# Shaping a helical minibinder against a RanBP2-type domain-containing protein

A phenylalanine near the start of a helix marks this site on a RanBP2-type domain-containing protein from Pseudoteredinibacter. Its ring offers a nonpolar surface among polar neighbors. All structures and binding effects described here came from prediction, not measurement.

Target sequence: MKLLHTQENTFSLSNIQNLIEAEGISTLIKNQHLGAGSGEMPHFETWPELWVHNDADYPRAKVILDKILEQQSAPAEAWNCGACGEENDASFEICWQCGSDS

Starting binder, 94 residues: DKRAERIAKRQDKALENLGENLDRNREYVRRVGEGLERGREYQEAGKKFLKDLIKSFRSTTSLRVRRQILEAINEQIRINKEVARELREAKRNQ

This is the structural model for those sequences.
Amino acid sequence: MKLLHTQENTFSLSNIQNLIEAEGISTLIKNQHLGAGSGEMPHFETWPELWVHNDADYPRAKVILDKILEQQSAPAEAWNCGACGEENDASFEICWQCGSDS
Amino acid sequence: DKRAERIAKRQDKALENLGENLDRNREYVRRVGEGLERGREYQEAGKKFLKDLIKSFRSTTSLRVRRQILEAINEQIRINKEVARELREAKRNQ
């Protein structure tokens, strides 16, 4: 198996895993110990890791991952907050930065 | 179809992880008073988590998961406001 991706946010990593698995690629997440992170800032030096189970799937998994990351960065229809100027996705009812609804 | 069932189960597990992260972040509000440096770390962690949620929302196609991410975004915004208020109060009392 080969390491594909790592990031600190466990939900974000699990969500990426689901998107890749939906394309028919078998993956696993190697869990890290949470003892240092229980009720604490994440001070442990390792993040959870997303691995491709079959090495032959890695190139296709990488292409899918790159598309996911591009979608995460791509501007969608958006609005700028009148209070703080931050860009918000069209689906947001309130500003993600300051909570203003304008 | 067994593939659809596996996808749904993994989505449920991911949403469980989301709830656990929100619970942790709510706990940061109560812990801001441990010190200004620790409080600033909690504030930055909450802002980073919110940005990650927004990124995840952009790349997610399942309507069920998208709705849950939006609910989490709104909740994390409230948490971040509370952390900021508590940090300002702690700074004032220093």
């Amino acid at each position: 198996m080969k390491l594909l991706h790592t990031q600190e946010n466990t939900f974000s990593l699990s969500n990426i895993q689901n998107l890749i698995e939906a394309e028919g690629i078998s993956t696993l997440i190697k869990n890290q110990h949470l003892g240092a992170g229980s009720g604490e800032m994440p001070h442990f030096e390792t993040w959870p890791e997303l691995w491709v189970h079959n090495d032959a799937d890695y190139p296709r998994a990488k292409v899918i991952l790159d598309k996911i990351l591009e979608q995460q960065s791509a501007p969608a229809e958006a609005w700028n907050c009148g209070a703080c100027g931050e860009e918000n996705d069209a689906s947001f009812e309130i500003c993600w930065q300051c909570g203003s609804d304008s | 179809d067994k593939r659809a069932e596996r996808i749904a189960k993994r989505q449920d597990k991911a949403l469980e992880n989301l709830g656990e992260n929100l619970d942790r972040n709510r706990e940061y509000v109560r812990r801001v008073g441990e010190g200004l440096e620790r409080g600033r770390e909690y504030q930055e962690a909450g802002k980073k988590f919110l940005k990650d949620l927004i990124k995840s929302f952009r790349s997610t196609t399942s309507l069920r998961v998208r709705r849950q991410i939006l609910e989490a975004i709104n909740e994390q915004i409230r948490i971040n406001k509370e952390v900021a208020r508590e940090l300002r109060e702690a700074k004032r009392n220093q």

The binder began with its three helices gathered around that ring, target Phe11, which touched binder Ala14, Asn17, Leu18, Leu53 and Ile69. Each candidate was built from, and compared with, the best design so far, called the template.

## 1. Candidate F57N, S59R

Together, F57N and S59R were computed to be strongly unfavorable. In binder helix 2, Ser59 had hydrogen-bonded to target Gln72, while Phe57 had no stable target contact. The candidate could not be placed reliably and was dropped. Arginine may have crowded the site, or losing the ring may have weakened the binder's own packing.

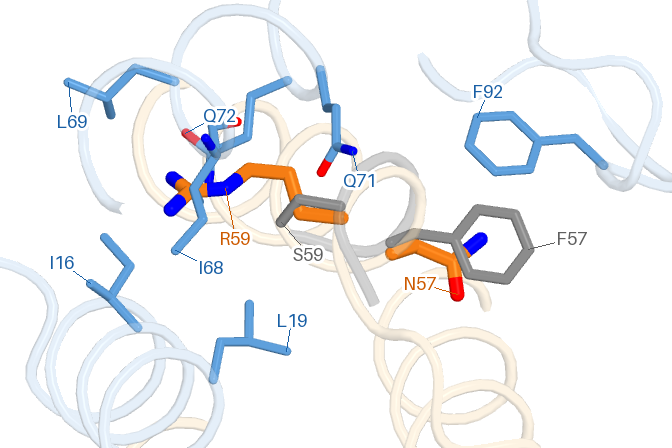
S59R and F57N near target Leu19, Ile68 and Gln72, with old side chains gray, new ones orange and target residues blue. Dashes in these pictures mark polar contacts in a single prediction; the text follows the consensus of the predictions, so the two can differ.

## 2. Candidate N21E, S56N, R58Q

N21E, S56N and R58Q brought a large predicted loss. Binder Asn21 in helix 1 had hydrogen-bonded to target Thr10, and Ser56 and Arg58 in helix 2 to target Ser12 and the Gln72 backbone, respectively. No dependable binding arrangement emerged, and the blame could not be divided among the substitutions.

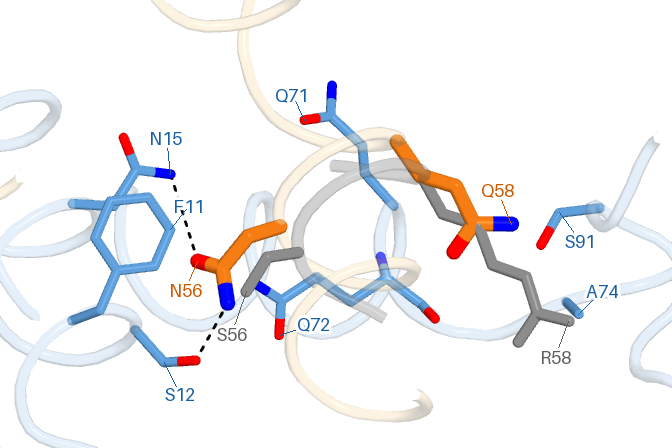
R58Q and S56N beside target Ser12, Asn15 and Gln72.

## 3. Candidate L18M, F49Y, L53Y

For L18M, F49Y and L53Y, the predicted effect was sharply negative. Binder Leu18 and Leu53 had flanked target Phe11, and binder Phe49 had rested against target Asn9. The candidate's position was uncertain. A longer, more flexible chain and added hydroxyls may have fitted poorly around the target's ring.

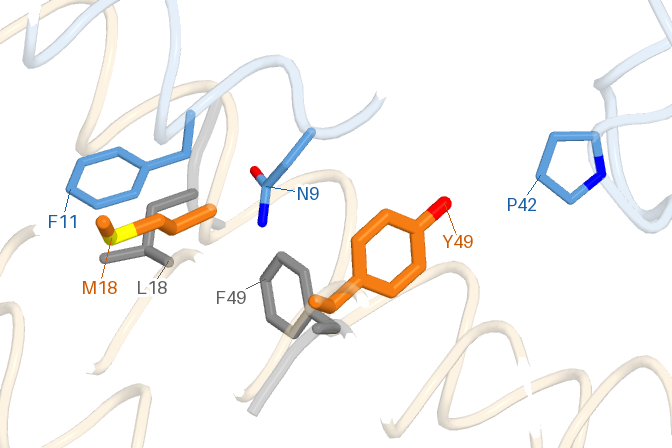
F49Y and L18M with target Asn9, Phe11 and Pro42.

## 4. Candidate L18I, A45I, V65D

The set L18I, A45I and V65D was expected to hurt badly, and the starting design remained the template. Binder Leu18 had contacted target Phe11, whereas Ala45 and Val65 only grazed target Met41 and Asn15, respectively. No convincing complex was modelled. Isoleucine's branching near the backbone, or a charge replacing valine in helix 3, might have disturbed the packing.

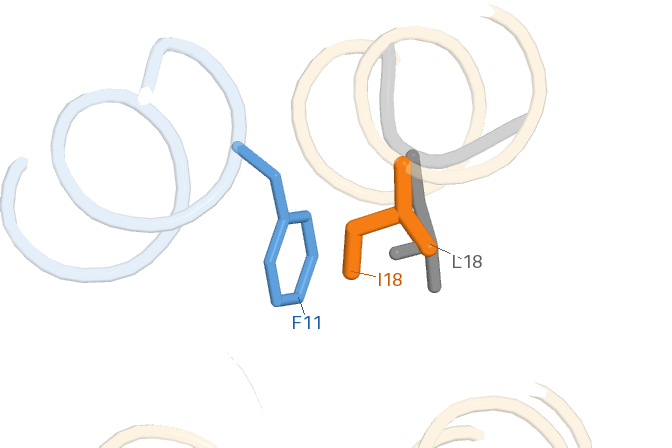
L18I next to target Phe11.

## 5. Candidate N17F, S56N, S59V

N17F, S56N and S59V produced a predicted gain and entered the template. In helix 1, binder Phe17 gave up asparagine's hydrogen bond to target Ser14 but spread across target Thr10, Phe11, Ser14, Gln32 and His33. Binder Asn56 kept the bond to target Ser12 and added one to Asn15. Binder Val59 traded a hydrogen bond for packing against target Leu19, Ile68, Gln71 and Gln72.

Broader nonpolar contact and a longer polar reach plausibly helped, although none was tested alone. S56N had also appeared in candidate 2, showing how little a group's result says about one member.

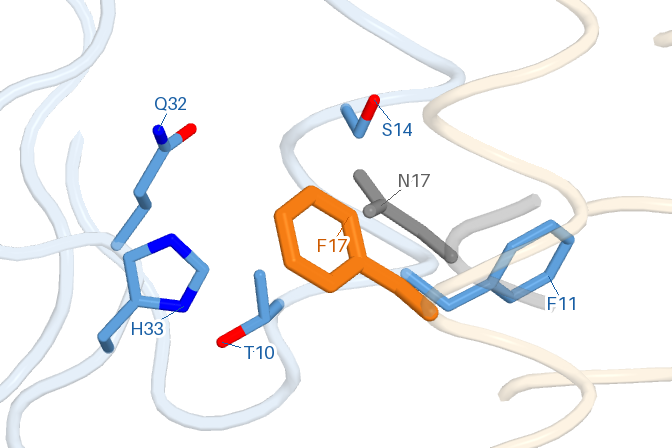
N17F among target Thr10, Phe11, Ser14, Gln32 and His33.

## 6. Candidate F49L

On its own, F49L was computed to be highly unfavorable. Binder Phe49 in helix 2 had lain against target Asn9, and with leucine the binder found no reliable placement. That modest contact hardly explained so large an effect. The ring's size and shape may also have supported neighboring binder side chains.

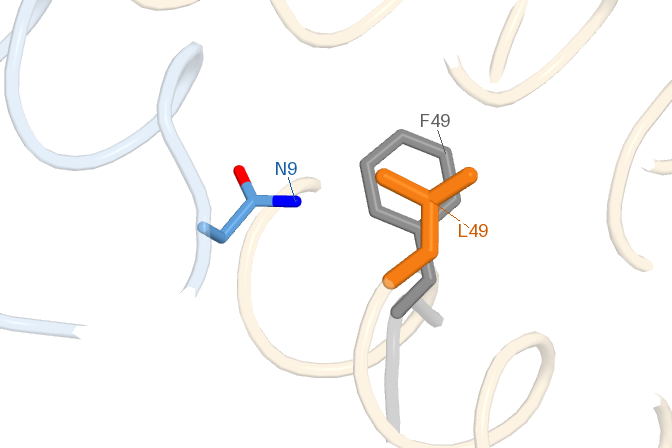
F49L beside target Asn9.

## 7. Candidate R10K, A14L, F17H, V59S

A large predicted loss followed R10K, A14L, F17H and V59S. Binder Arg10 had formed a salt bridge with target Glu21, and binder Ala14 had sat against target Phe11 and Ser14. The binding mode became unclear. Leucine may have been too bulky, while histidine and serine made the recently added nonpolar contacts more polar.

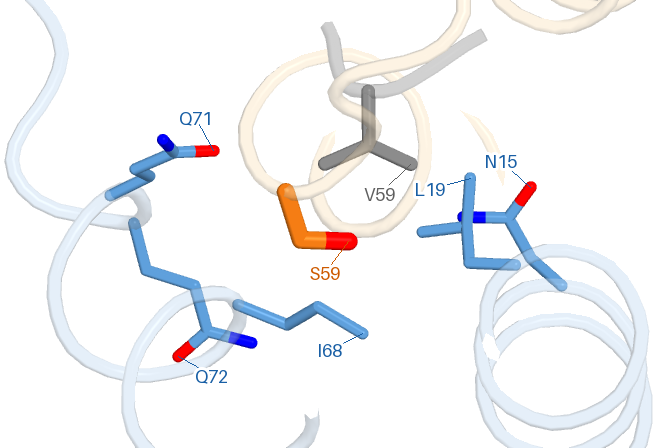
V59S facing target Leu19, Ile68, Gln71 and Gln72.

## 8. Candidate F17N, K55R, N56S, V59A

Combining F17N, K55R, N56S and V59A was expected to hurt severely, so candidate 5 stayed the template. These substitutions undid the changes at binder positions 17 and 56, shrank Val59 and replaced Lys55, which had leaned on target Gln72. No well-defined complex resulted, possibly because so much packing surface was removed at once.

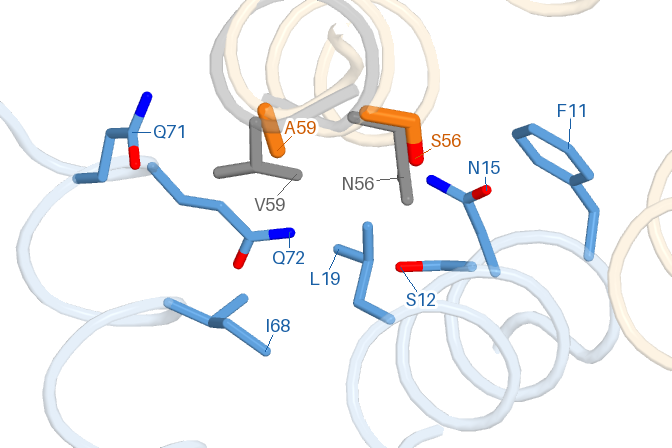
V59A and N56S near target Ser12, Asn15, Leu19 and Ile68.

## 9. Candidate R10G, L18Q, R31Q, F49Y

With R10G, L18Q, R31Q and F49Y, the predicted effect was strongly negative. Binder Arg10 had engaged target Asn18 and Glu21, binder Leu18 target Phe11, and binder Phe49 target Asn9; binder Arg31 only brushed the target. The model could not settle on a placement. Glycine tends to loosen helices, and glutamine may have suited the target's ring poorly.

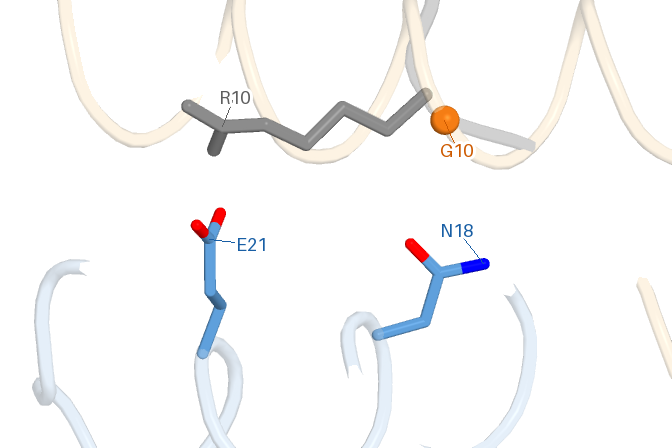
R10G opposite target Asn18 and Glu21.

## 10. Candidate R10I

The single substitution R10I was computed to be favorable and was kept. Binder Ile10 lost arginine's salt bridge to target Glu21 and packed against target Gln17, Asn18 and Glu21. Binder Arg6 took over the salt bridge, while binder Phe49 lost its contact with target Asn9. Position 10 apparently did not need a charge when a neighbor could supply one.

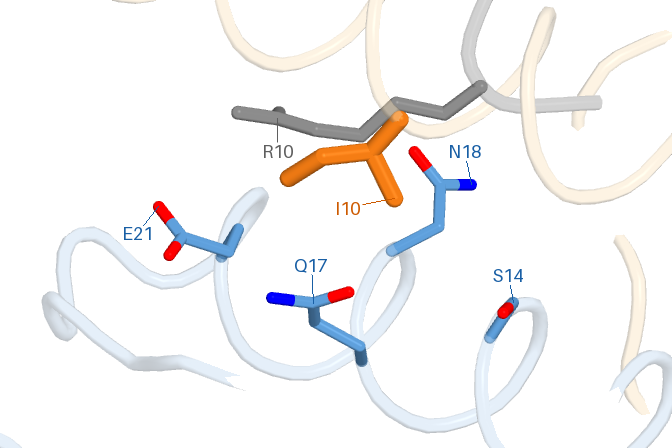
R10I with target Ser14, Gln17, Asn18 and Glu21.

## 11. Candidate R24K

R24K gave a large predicted loss and was discarded. Binder Arg24 in helix 1 had only skimmed target Gly39, Glu40 and Pro42. Lysine made no lasting contact, and the binder shifted on the target. Such faint contacts did not account for the result, but keeping the charge was evidently not enough.

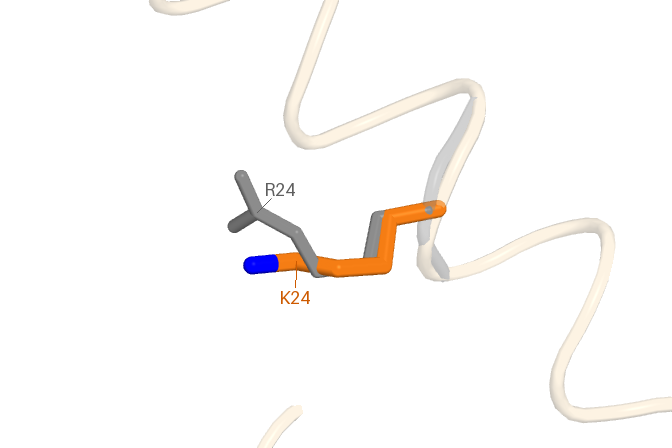
R24K, with no target residue near enough to be drawn.

## 12. Candidate L50V, R58K

The pair L50V and R58K was computed to be very unfavorable. In helix 2, binder Leu50 had touched target Phe92 and Trp96, while binder Arg58 linked the target's Gln72 backbone and Asp89. The candidate lacked a trustworthy orientation. Valine may have been too short to reach the aromatic rings, though its effect was not separated from lysine's.

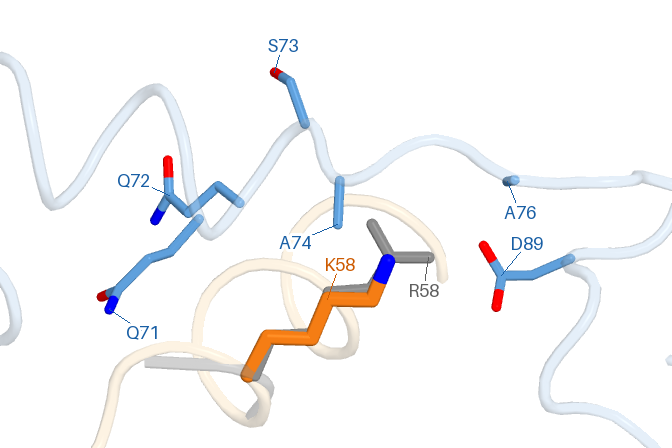
R58K near target Gln72 and Asp89.

## 13. Candidate A14T, D52E

A14T with D52E was expected to help, and both were carried forward. Binder Ala14 had touched target Ser14; threonine hydrogen-bonded to its side chain and backbone and also packed against target Phe11 and Asn15. Binder Glu52 exchanged aspartate's hydrogen bond to target Asn9 for one to Ser12, while resting on Asn9. Threonine's methyl and hydroxyl seemed suited to this mixed surface, and glutamate's extra length may have contributed.

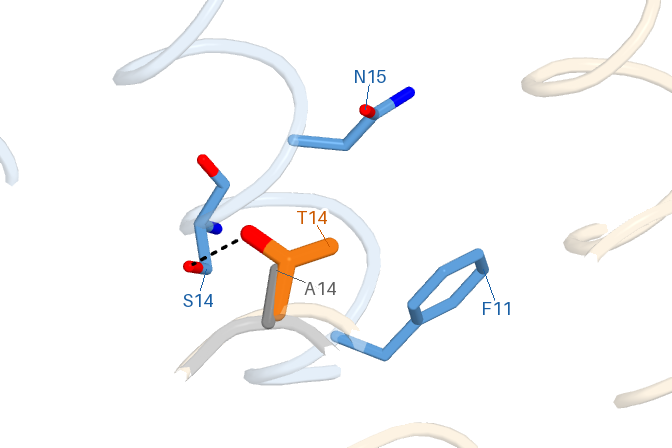
A14T against target Phe11, Ser14 and Asn15.

## 14. Candidate I10V, Y42R

For I10V and Y42R, the predicted loss was large. Binder Ile10 had covered target Gln17, Asn18 and Glu21, and binder Tyr42 in helix 2 had lain against target Met41. The new complex was poorly defined. Valine's shorter reach, or a charged chain replacing the ring beside methionine, could have been responsible.

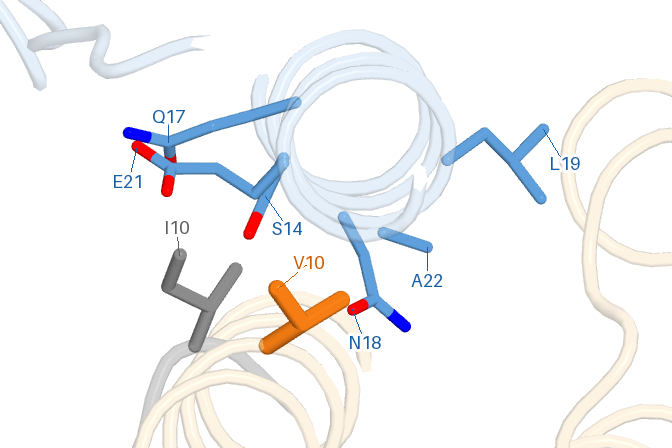
I10V near target Gln17, Asn18 and Glu21.

## 15. Candidate I7F, K13W, E27N, Y42H

I7F, K13W, E27N and Y42H had a heavily negative predicted effect. In helix 1, binder Ile7 had met target Glu21 and Ala22, Lys13 had grazed target Ser14, and Glu27 had touched target Gly39. Binder Tyr42 had contacted target Met41. No credible docking remained. The new rings in helix 1 may have needed more room than was available.

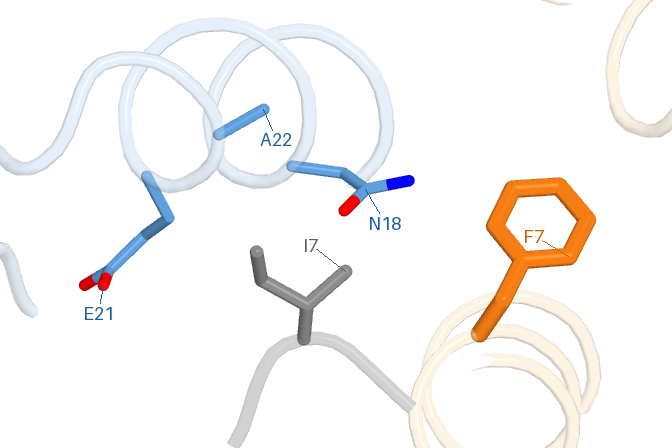
I7F beside target Asn18, Glu21 and Ala22.

## 16. Candidate Y42F, R58Y

Y42F and R58Y were expected to hurt greatly, leaving candidate 13 as the template. The first removed a hydroxyl from the binder ring beside target Met41; the second removed the arginine bonded to target Gln72 and Asp89. The binder's placement became unreliable. Tyrosine may have been awkward at position 58, but the missing hydroxyl could not be excluded as a cause.

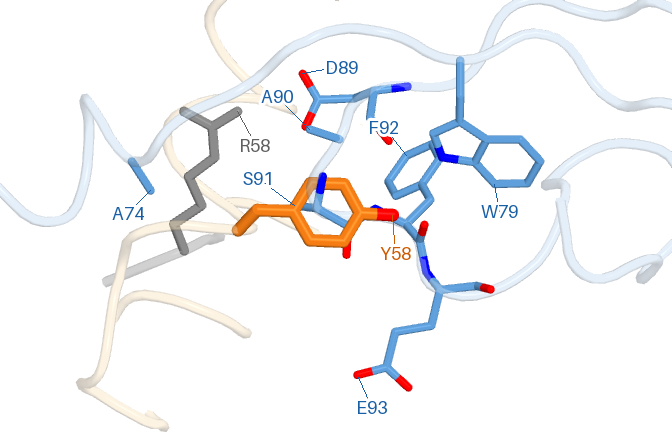
R58Y near target Trp79, Asp89 and Phe92.

## 17. Candidate I10R, E41R, I54Y, R58Q

The predicted effect of I10R, E41R, I54Y and R58Q was positive, and this candidate became the template. Binder Arg10 now hydrogen-bonded to target Ser14, Gln17 and Asn18, although binder Arg6 lost its salt bridge. Binder Arg41 packed against target Met41, which glutamate had hardly reached. Binder Tyr54 lay along target Ser91, Phe92 and Glu93, whereas isoleucine had touched Asp89. Binder Gln58 made little contact, but binder Lys51 met target Asp89 and binder Lys55 bonded to target Gln72.

The neighboring lysines may have covered for Arg58. The return of Arg10 suggested that its value depended on context, though no substitution could be credited individually.

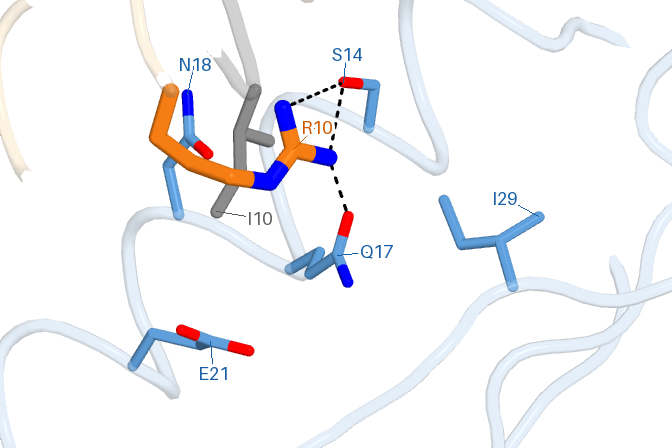
I10R with target Ser14, Gln17 and Asn18.

## 18. Candidate R41K, K47H, K51L, E52L

R41K, K47H, K51L and E52L led to a steep predicted loss and were not kept. Along helix 2, binder Arg41 had touched target Met41 and binder Lys47 target Trp96. Binder Lys51 had formed a salt bridge with target Asp89, and binder Glu52 had hydrogen-bonded to target Gln7 and Ser12. No secure placement was found, perhaps because leucine side chains could supply neither polar interaction.

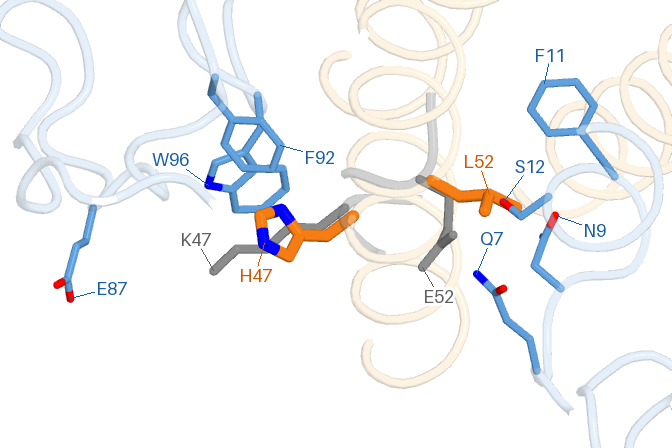
E52L and K47H near target Gln7, Ser12 and Trp96.

## 19. Candidate E52T, V59N, V65H

The combination E52T, V59N and V65H was computed to be strongly unfavorable and was set aside. Binder Glu52 had reached target Gln7 and Ser12, binder Val59 had nestled against target Leu19 and Ile68, and binder Val65 had just brushed target Asn15. The binding geometry was left uncertain. Threonine may have been too short, and asparagine too polar for its nonpolar neighbors.

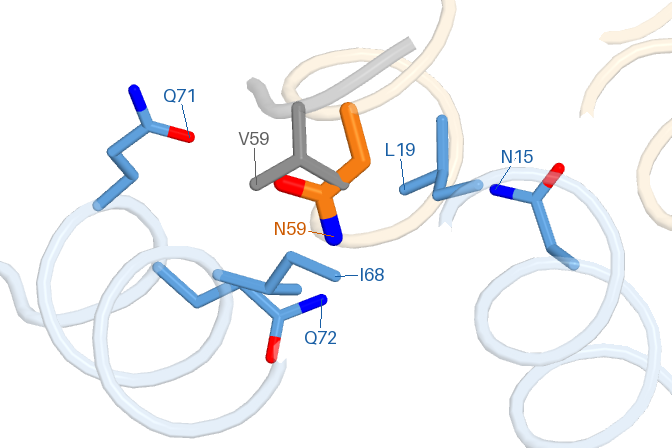
V59N facing target Leu19, Ile68, Gln71 and Gln72.

## What the target wants from a binder

Candidate 17 was the best design, with a confidently modelled interface and a large predicted gain over the start. It carried A14T, N17F, E41R, D52E, I54Y, S56N, R58Q and S59V, with position 10 back at arginine.

Final binder: DKRAERIAKRQDKTLEFLGENLDRNREYVRRVGEGLERGRRYQEAGKKFLKELYKNFQVTTSLRVRRQILEAINEQIRINKEVARELREAKRNQ

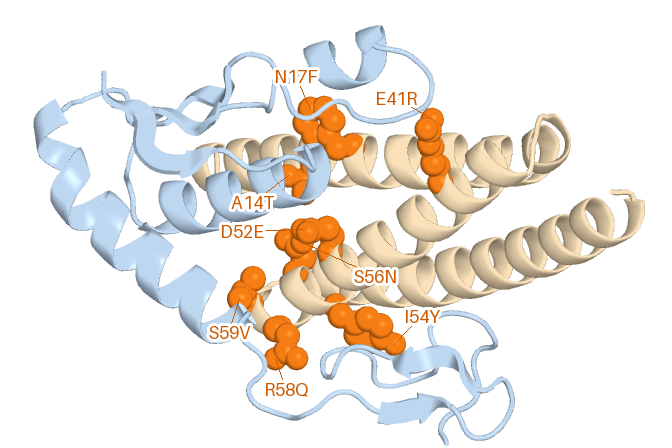
The whole final complex, with the target pale blue, the binder pale orange and side chains that differ from the start as orange spheres.

The predictions favored enclosing target Phe11 with nonpolar side chains: binder Phe17, Leu18, Phe49, Leu53 and Ile69, with small Thr14 at the edge. Further packing came from binder Val59 against target Leu19 and Ile68, binder Leu50 and Tyr54 near target Phe92, and binder Arg41 and Tyr42 against target Met41.

Around this core, they favored polar groups long enough to reach their partners. Binder Thr14 bonded to target Ser14 and Asn18, binder Asn56 to target Ser12 and Asn15, binder Glu52 to target Gln7 and Ser12, and binder Lys51 to target Asp89. Binder position 10 accepted isoleucine packing or arginine hydrogen bonding, depending on its surroundings.

The clearest things to avoid were F49L and R24K, each a large predicted loss on its own despite conservative chemistry. More tentatively, since the evidence came from grouped substitutions, the predictions argued against replacing binder Leu18 or Tyr42, shrinking Leu50, making position 59 polar, or taking the carboxylate from position 52.